# Tuning a minibinder against an ArsR family regulator

The target, an ArsR family transcriptional regulator from Chloroflexota: MNNERQAAQARTQRLKRLREEHSETVARTQELLKAQKALRRQLCQPMRDNPKTIPELAEATGIPAGEVLWHITAMKKYDLVEEVGMCGEYYLYQRREEKKL

The starting minibinder, 94 residues long: MLEEIKKELAKLEKERKKLEKSKGADYKLLKLVREFEDHIREMIETVEEFKEMGVKEDEFPPPSEPSPKEYIKLMKELIEYIKELIEELKKAAQ

Predicted starting complex, target first:
């Protein structure tokens, strides 16, 4: 009984120490992954009703157009977004409705 | 290197799955390990996207993204944490 309680307390203290030693790494990782998902969600919102060009997405989101282009190109490669036409010299993009495999 | 990280992740996933099948498994700690494995997989995908866009390891992607080098550093650090958690899981499984 005392031995089992002391072993459980020692294990708990070791786990606390490990968590503290790695807390910054875990927090930074979660922050980065959350921010990436939020940014892509933010880019998809303006495309909800109709297709948009890169300059239109940049204006709607406040994200610089070069950064928008980069993310839209990546999302197109992963089949989350598609080119659906042109407006002048700019491609029109829309989100695919059900993107999961 | 990303390939070394993929190899270590696969090895750790194998060890975690064996521990999940053992009697008296600490599923709370195993769930935490699985969550970190998922984080590493998401970061691997991000680095692979950088490579497909022509971003080299020392080049900056868009200003809002960390470099591939920073993602690799975080993945290596999470791998070390997973290794330590697996050692704790092994102690409990004896």

The site is helical. Binder helix 3 runs along the target from R14 to T29, while helix 2 reaches from L15 past L33 and R40 to W70, K77 and Y78. The loop between them meets target L32, E67 and W70.

All structures and binding changes here are computed, and none is confirmed by measurement. Each design mutates the best binder so far, called the working design, and is compared with it.

## Design 1

If we can afford only variants that improve binding, does F36W/E52M/P63K/E77Q qualify?

Result: It doesn't; predicted binding goes down.

Binder W36 extends from target V26 to T29 and Q30, M52 adds packing on target K77 and Y78, and Q77 keeps the hydrogen bond to target T25. However, binder H39 loses target T29 and E42 loses L33, so the bulky tryptophan may be displacing its neighbours.

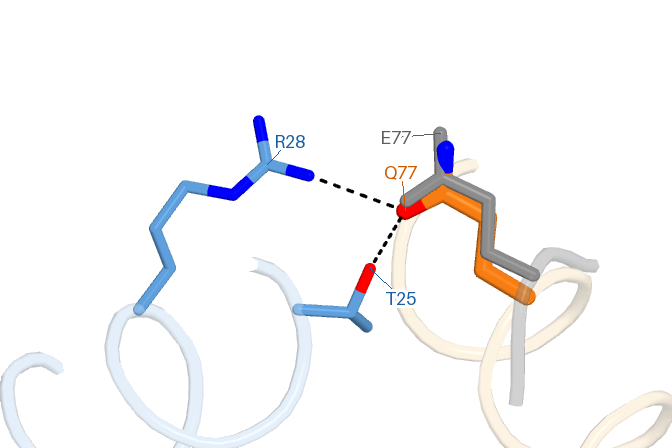
E77Q near target T25 and R28, with the old side chain gray, the new one orange and target residues blue. Here and below, any dashes link polar atoms that lie close in one sampled model; the text goes by what most predictions agree on, which may be fewer bonds.

## Design 2

What does F50T/P61A/E70D/L74K mean for binding?

Result: Greatly reduced binding is predicted.

No reliable complex emerges, so only the old contacts can guide us. Binder F50 rested on target W70, E70 paired with target R28, and L74 lay against T25 and R28. A lysine there could repel that arginine, though any of the mutations may contribute.

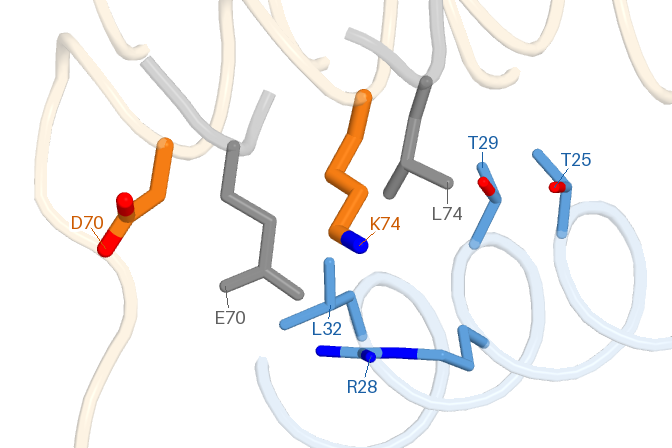
L74K and E70D with target T25, R28, T29 and L32.

## Design 3

Does E52S/A92E favour binding or disfavour it?

Result: Neither, the prediction suggests.

Binder position 52 hydrogen-bonds to target K77 through the backbone, which serine does too. E92 sits closer against target R11 than alanine did, without evident benefit. The starting binder remains the working design.

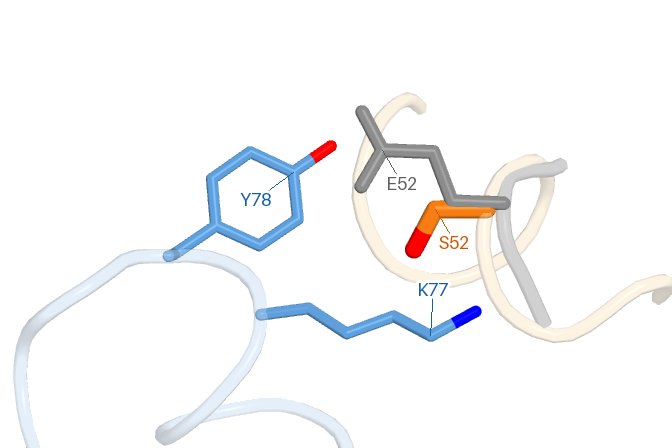
E52S beside target K77 and Y78.

## Design 4

Is H39F/V47A/S64Q/E77Q likely to gain or lose affinity?

Result: It is predicted to gain, and becomes the working design.

Binder F39 keeps histidine's contacts with target T29 and L33 and adds L32, a greasy patch that plausibly suits phenylalanine. The pose shifts, and binder E42 trades target L33 and K37 for Q36 and R40. Q64 gives up serine's hydrogen bond to target E67, A47 grazes W70, and Q77 still bonds to T25. Credit cannot be assigned to one mutation.

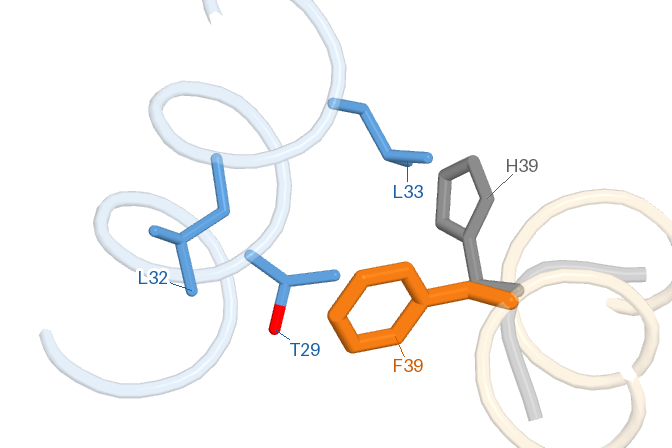
H39F with target T29, L32 and L33, the old binder laid onto the new pose.

## Design 5

Is E42Y/E45Q a gain-of-affinity change?

Result: No, it reduces modelled affinity.

Binder Y42 still lies against target A74 and Y78, but forfeits the salt bridge to R40 and the hydrogen bond to Q36. Q45 touches target K77 instead of hydrogen-bonding to Y78. Removing two acids near these basic residues is a likely cost.

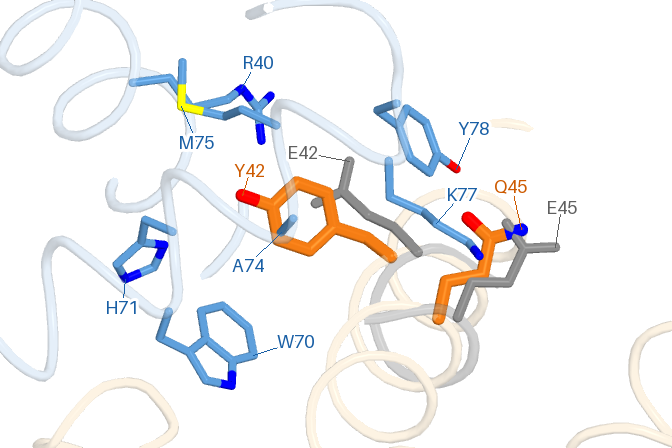
E42Y and E45Q with target R40, A74, K77 and Y78.

## Design 6

On a budget reserved for better binders, does R41H/M43T/T46F/P66F make the cut?

Result: It doesn't; computed binding falls.

Shortening binder M43 removes its contact with target W70. F46 keeps target W70 and T73 but loses A74, suggesting that threonine fits this space better. H41 makes no lasting contact, and F66 reaching target R28 as well as L32 does not rescue the design.

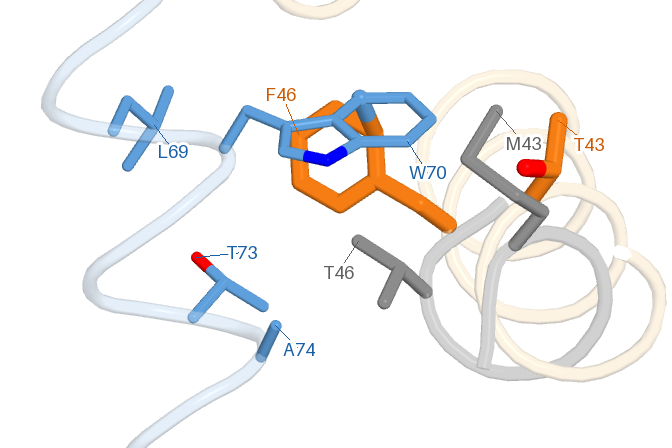
T46F and M43T with target L69, W70, T73 and A74.

## Design 7

How would you summarise the effect of M43H/Y81E/E88Y on binding?

Result: Sharply reduced binding, as modelled.

Binder Y81 spanned target L18, R19, H22 and V26. Glutamate hydrogen-bonds to H22 and T25 but abandons the hydrophobic partners. Y88 loses the salt bridge to target R14, while H43 keeps touching W70. The new polar bonds apparently cannot repay those losses.

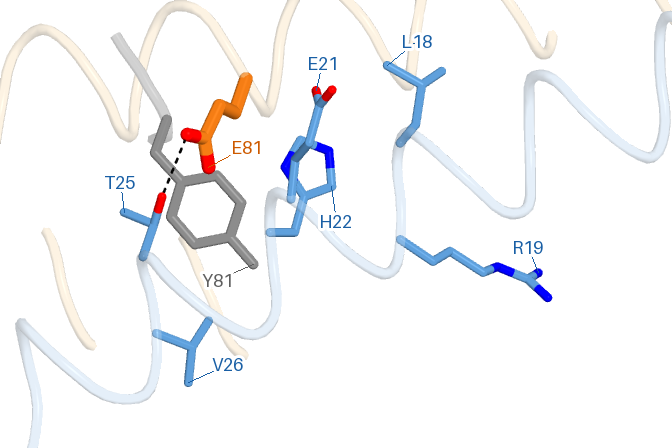
Y81E with target L18, R19, H22, T25 and V26.

## Design 8

Does P63N/L74N help binding or hinder it?

Result: It is predicted to hinder it severely.

The binder finds no dependable placement. P63 had lain against target W70, and L74 against T25 and R28. Asparagine is more polar than either and frees a loop that proline constrained. As in design 2, a polar residue at 74 accompanies the collapse, though never alone.

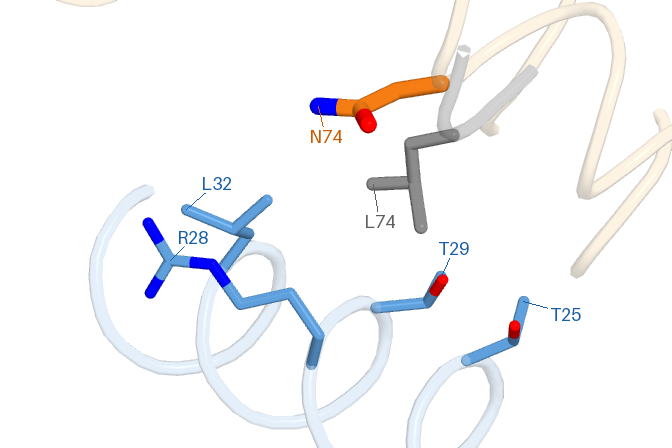
L74N with target T25, R28, T29 and L32, the variant laid onto the earlier pose.

## Design 9

Should we expect E42D/P62F/E84Q to gain or lose affinity?

Result: A gain is expected, and this becomes the working design.

Binder F62 settles against target W70, which proline only brushed. Q84 keeps its contacts with target L18 and H22 while removing a negative charge near E21. The shorter D42 releases target Q36 and A74 but holds the R40 salt bridge. Aromatic packing and relieved repulsion are both plausible contributors.

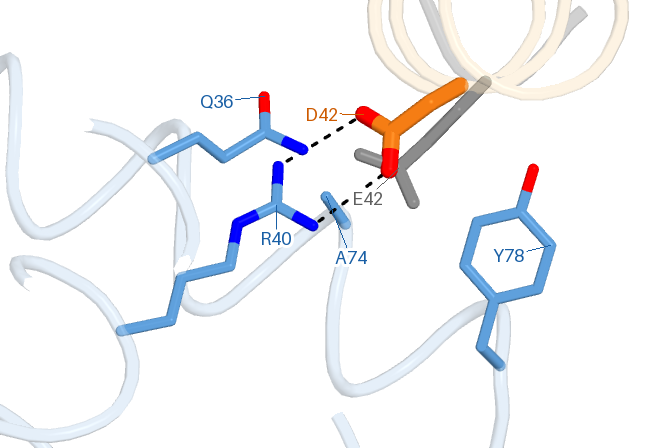
E42D with target Q36, R40, A74 and Y78.

## Design 10

Does F36L/A92M bring a gain in affinity?

Result: No, predicted affinity drops.

Binder F36 covered target V26, T29 and Q30, whereas leucine only skims T29. M92 meets target R11 just as alanine did, so the lost ring is the likelier cause.

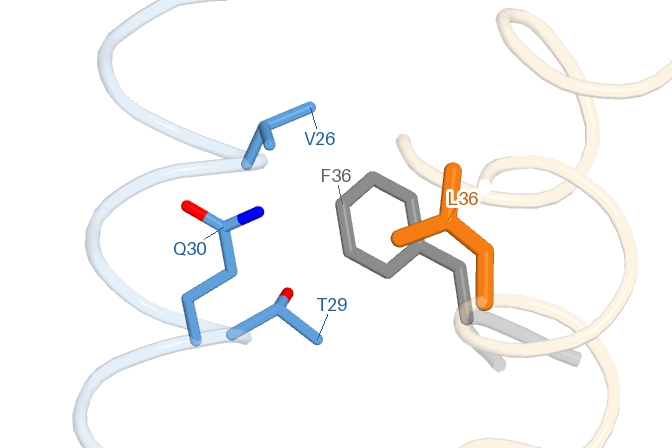
F36L with target V26, T29 and Q30.

## Design 11

If only improvements earn a place, does F36Y/D42E qualify?

Result: It doesn't; modelled binding weakens.

Binder Y36 retains only target V26, perhaps because its hydroxyl fits poorly. The pose shifts, and E42 pairs with target K37 instead of R40. Binder F39 loses target L32, and M43 loses W70. Glutamate reached R40 in design 4, so its length alone is an incomplete explanation.

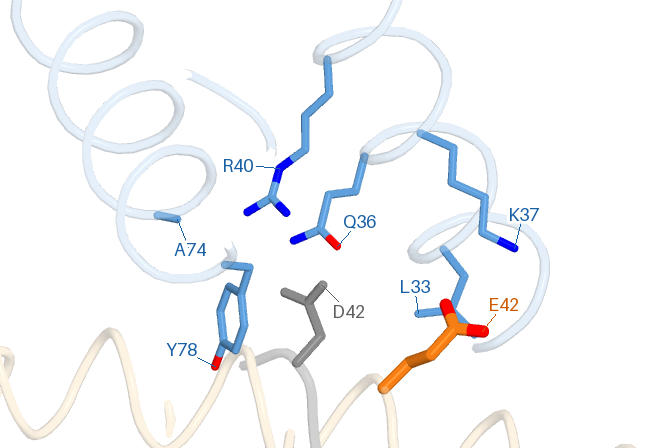
D42E with target L33, K37, R40 and Y78.

## Design 12

What is the binding consequence of L29P/L32I/Y81E/E88F?

Result: Much weaker binding is computed.

The binder adopts a different pose. P29, a likely helix breaker, moves from target L15 to T12, and I32 lands nearby. E81 leaves target H22 and V26 to pair with R14, while F88 gives up that arginine for A7, A8 and R11. These new contacts seem a poor substitute for the old arrangement.

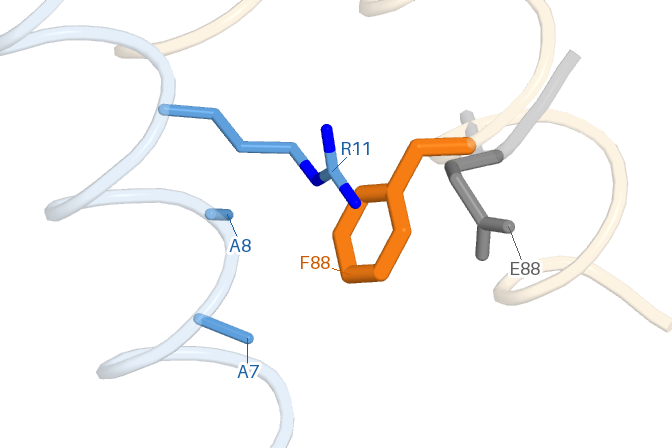
E88F with target A7, A8 and R11, the old binder laid onto the new pose.

## Design 13

Is binding favoured or disfavoured by Q84V/E88D?

Result: Strongly disfavoured, by prediction.

Binder V84 loses the hydrogen bond to target H22 and the packing on L18. D88 still pairs with target R14, but in a different pose. Keeping the charge appears insufficient when both side chains are shortened.

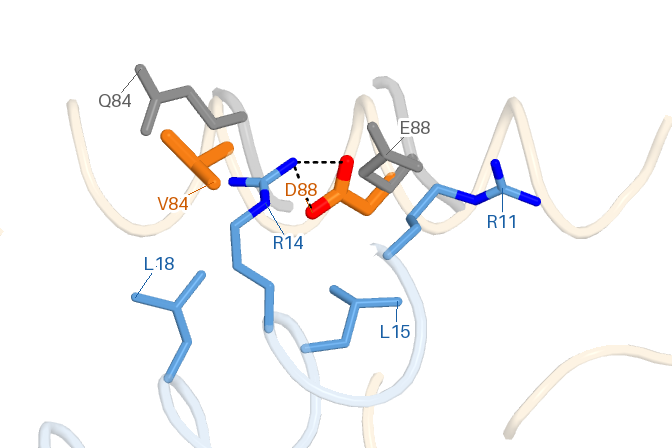
E88D and Q84V with target R11, R14, L15 and L18, the old binder laid onto the new pose.

## Design 14

Is affinity likely to rise or fall with T46M/P61E?

Result: It is predicted to fall steeply.

Binder M46 touches target W70, T73 and A74, just as threonine did. E61, however, loses proline's hold on target G66, L69 and W70. That points toward the loop mutation, although crowding by methionine cannot be excluded.

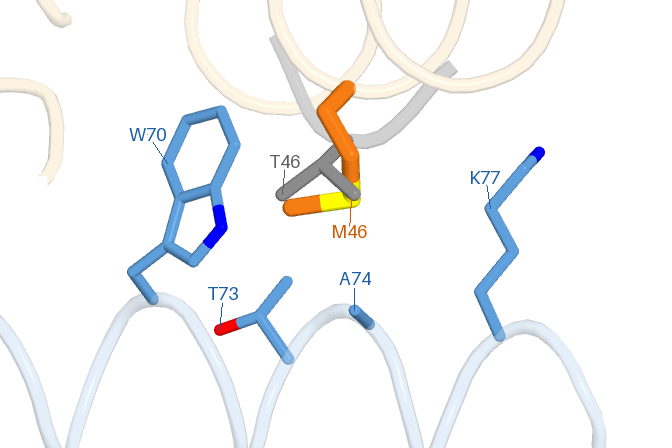
T46M with target W70, T73, A74 and K77.

## Design 15

Is E65G/P66M a gain-of-affinity pair?

Result: Yes, computed affinity improves, making this the working design.

Binder G65 makes no stable contact, and M66 takes over proline's place on target L32. Next door, binder Q64 now hydrogen-bonds to target R28 and leans on L32. Added flexibility may let this end of the loop settle, despite binder P63 losing target E67 and L74 losing T25.

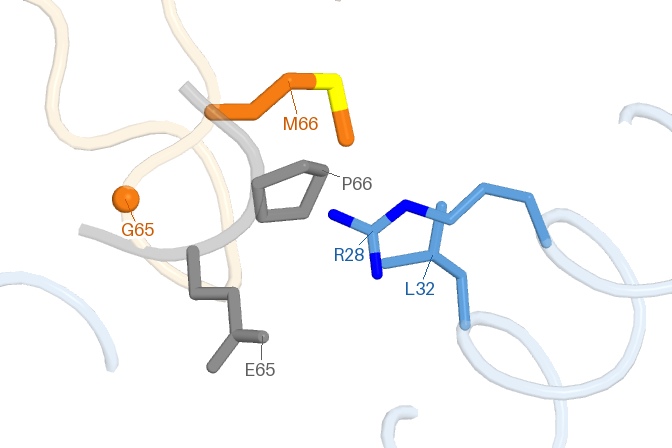
P66M and E65G with target R28 and L32.

## Design 16

Would A47M/P61Y earn a budget meant for stronger binders?

Result: It wouldn't; predicted binding declines.

Binder M47 gains target W70, but M43 loses it. Y61 keeps target G66 while trading W70 for P64, and binder Q64 loses its bond to target R28. The larger side chains seem to rearrange contacts rather than add to them.

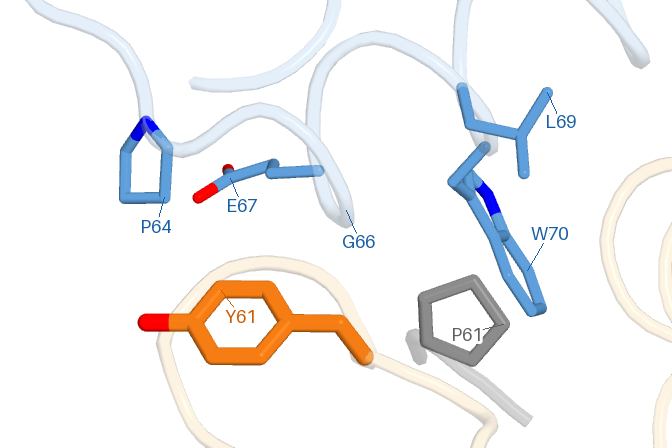
P61Y with target P64, G66, L69 and W70.

## Design 17

What does L74F/Y81L/L89F/A92N do to binding?

Result: Reduced binding is expected.

Binder F74 spreads from target R28 to T29 and L32, but binder Q64 loses its bond to R28. L81 retains target H22 while dropping L18 and V26, so hydrophobicity without tyrosine's reach may be insufficient. F89 and N92 add little near target R11.

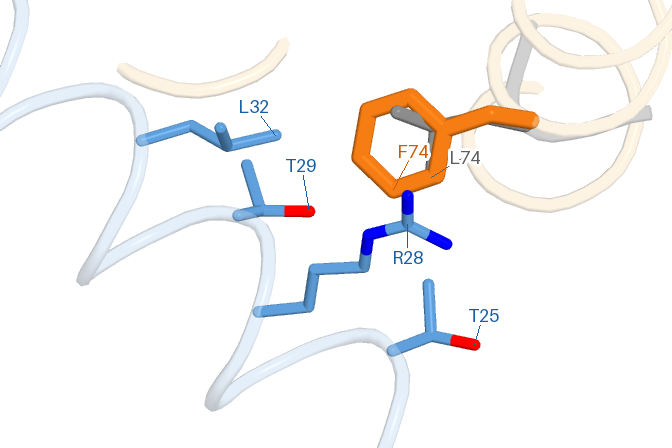
L74F with target T25, R28, T29 and L32.

## What the target wants

The best binder is design 15, which carries H39F/E42D/V47A/P62F/S64Q/E65G/P66M/E77Q/E84Q. It is predicted to bind far better than the start, with a confidently modelled interface.

Its sequence: MLEEIKKELAKLEKERKKLEKSKGADYKLLKLVREFEDFIRDMIETAEEFKEMGVKEDEFPFPQGMSPKEYIKLMKQLIEYIKQLIEELKKAAQ

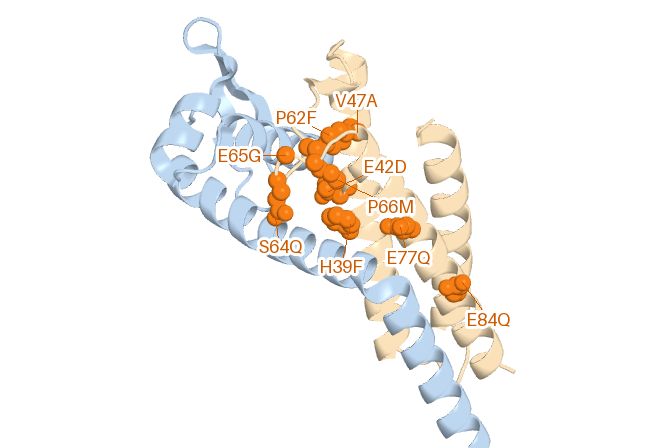
The final complex, with the target pale blue, the binder pale orange and side chains that differ from the start as orange spheres.

Because mutations came in groups, individual preferences remain inferences. On binder helix 2, the predictions favour phenylalanines at 36 and 39 against the target's V26 to L33 stretch, and acids at 42 and 45 facing R40, K77 and Y78. Target W70 is best surrounded by binder M43, a compact T46, F50, and the loop's P61, F62 and P63. The remainder of the loop appears to benefit from flexibility, letting Q64 reach target R28.

On helix 3, the predictions favour leucine at 74, a broad tyrosine at 81 over target L18, H22 and V26, a neutral hydrogen-bonding glutamine at 84, and glutamate at 88 for target R14. They argue against polar replacements at binder 74, an acid at 81, extra bulk at 46, and replacing F36 or P61.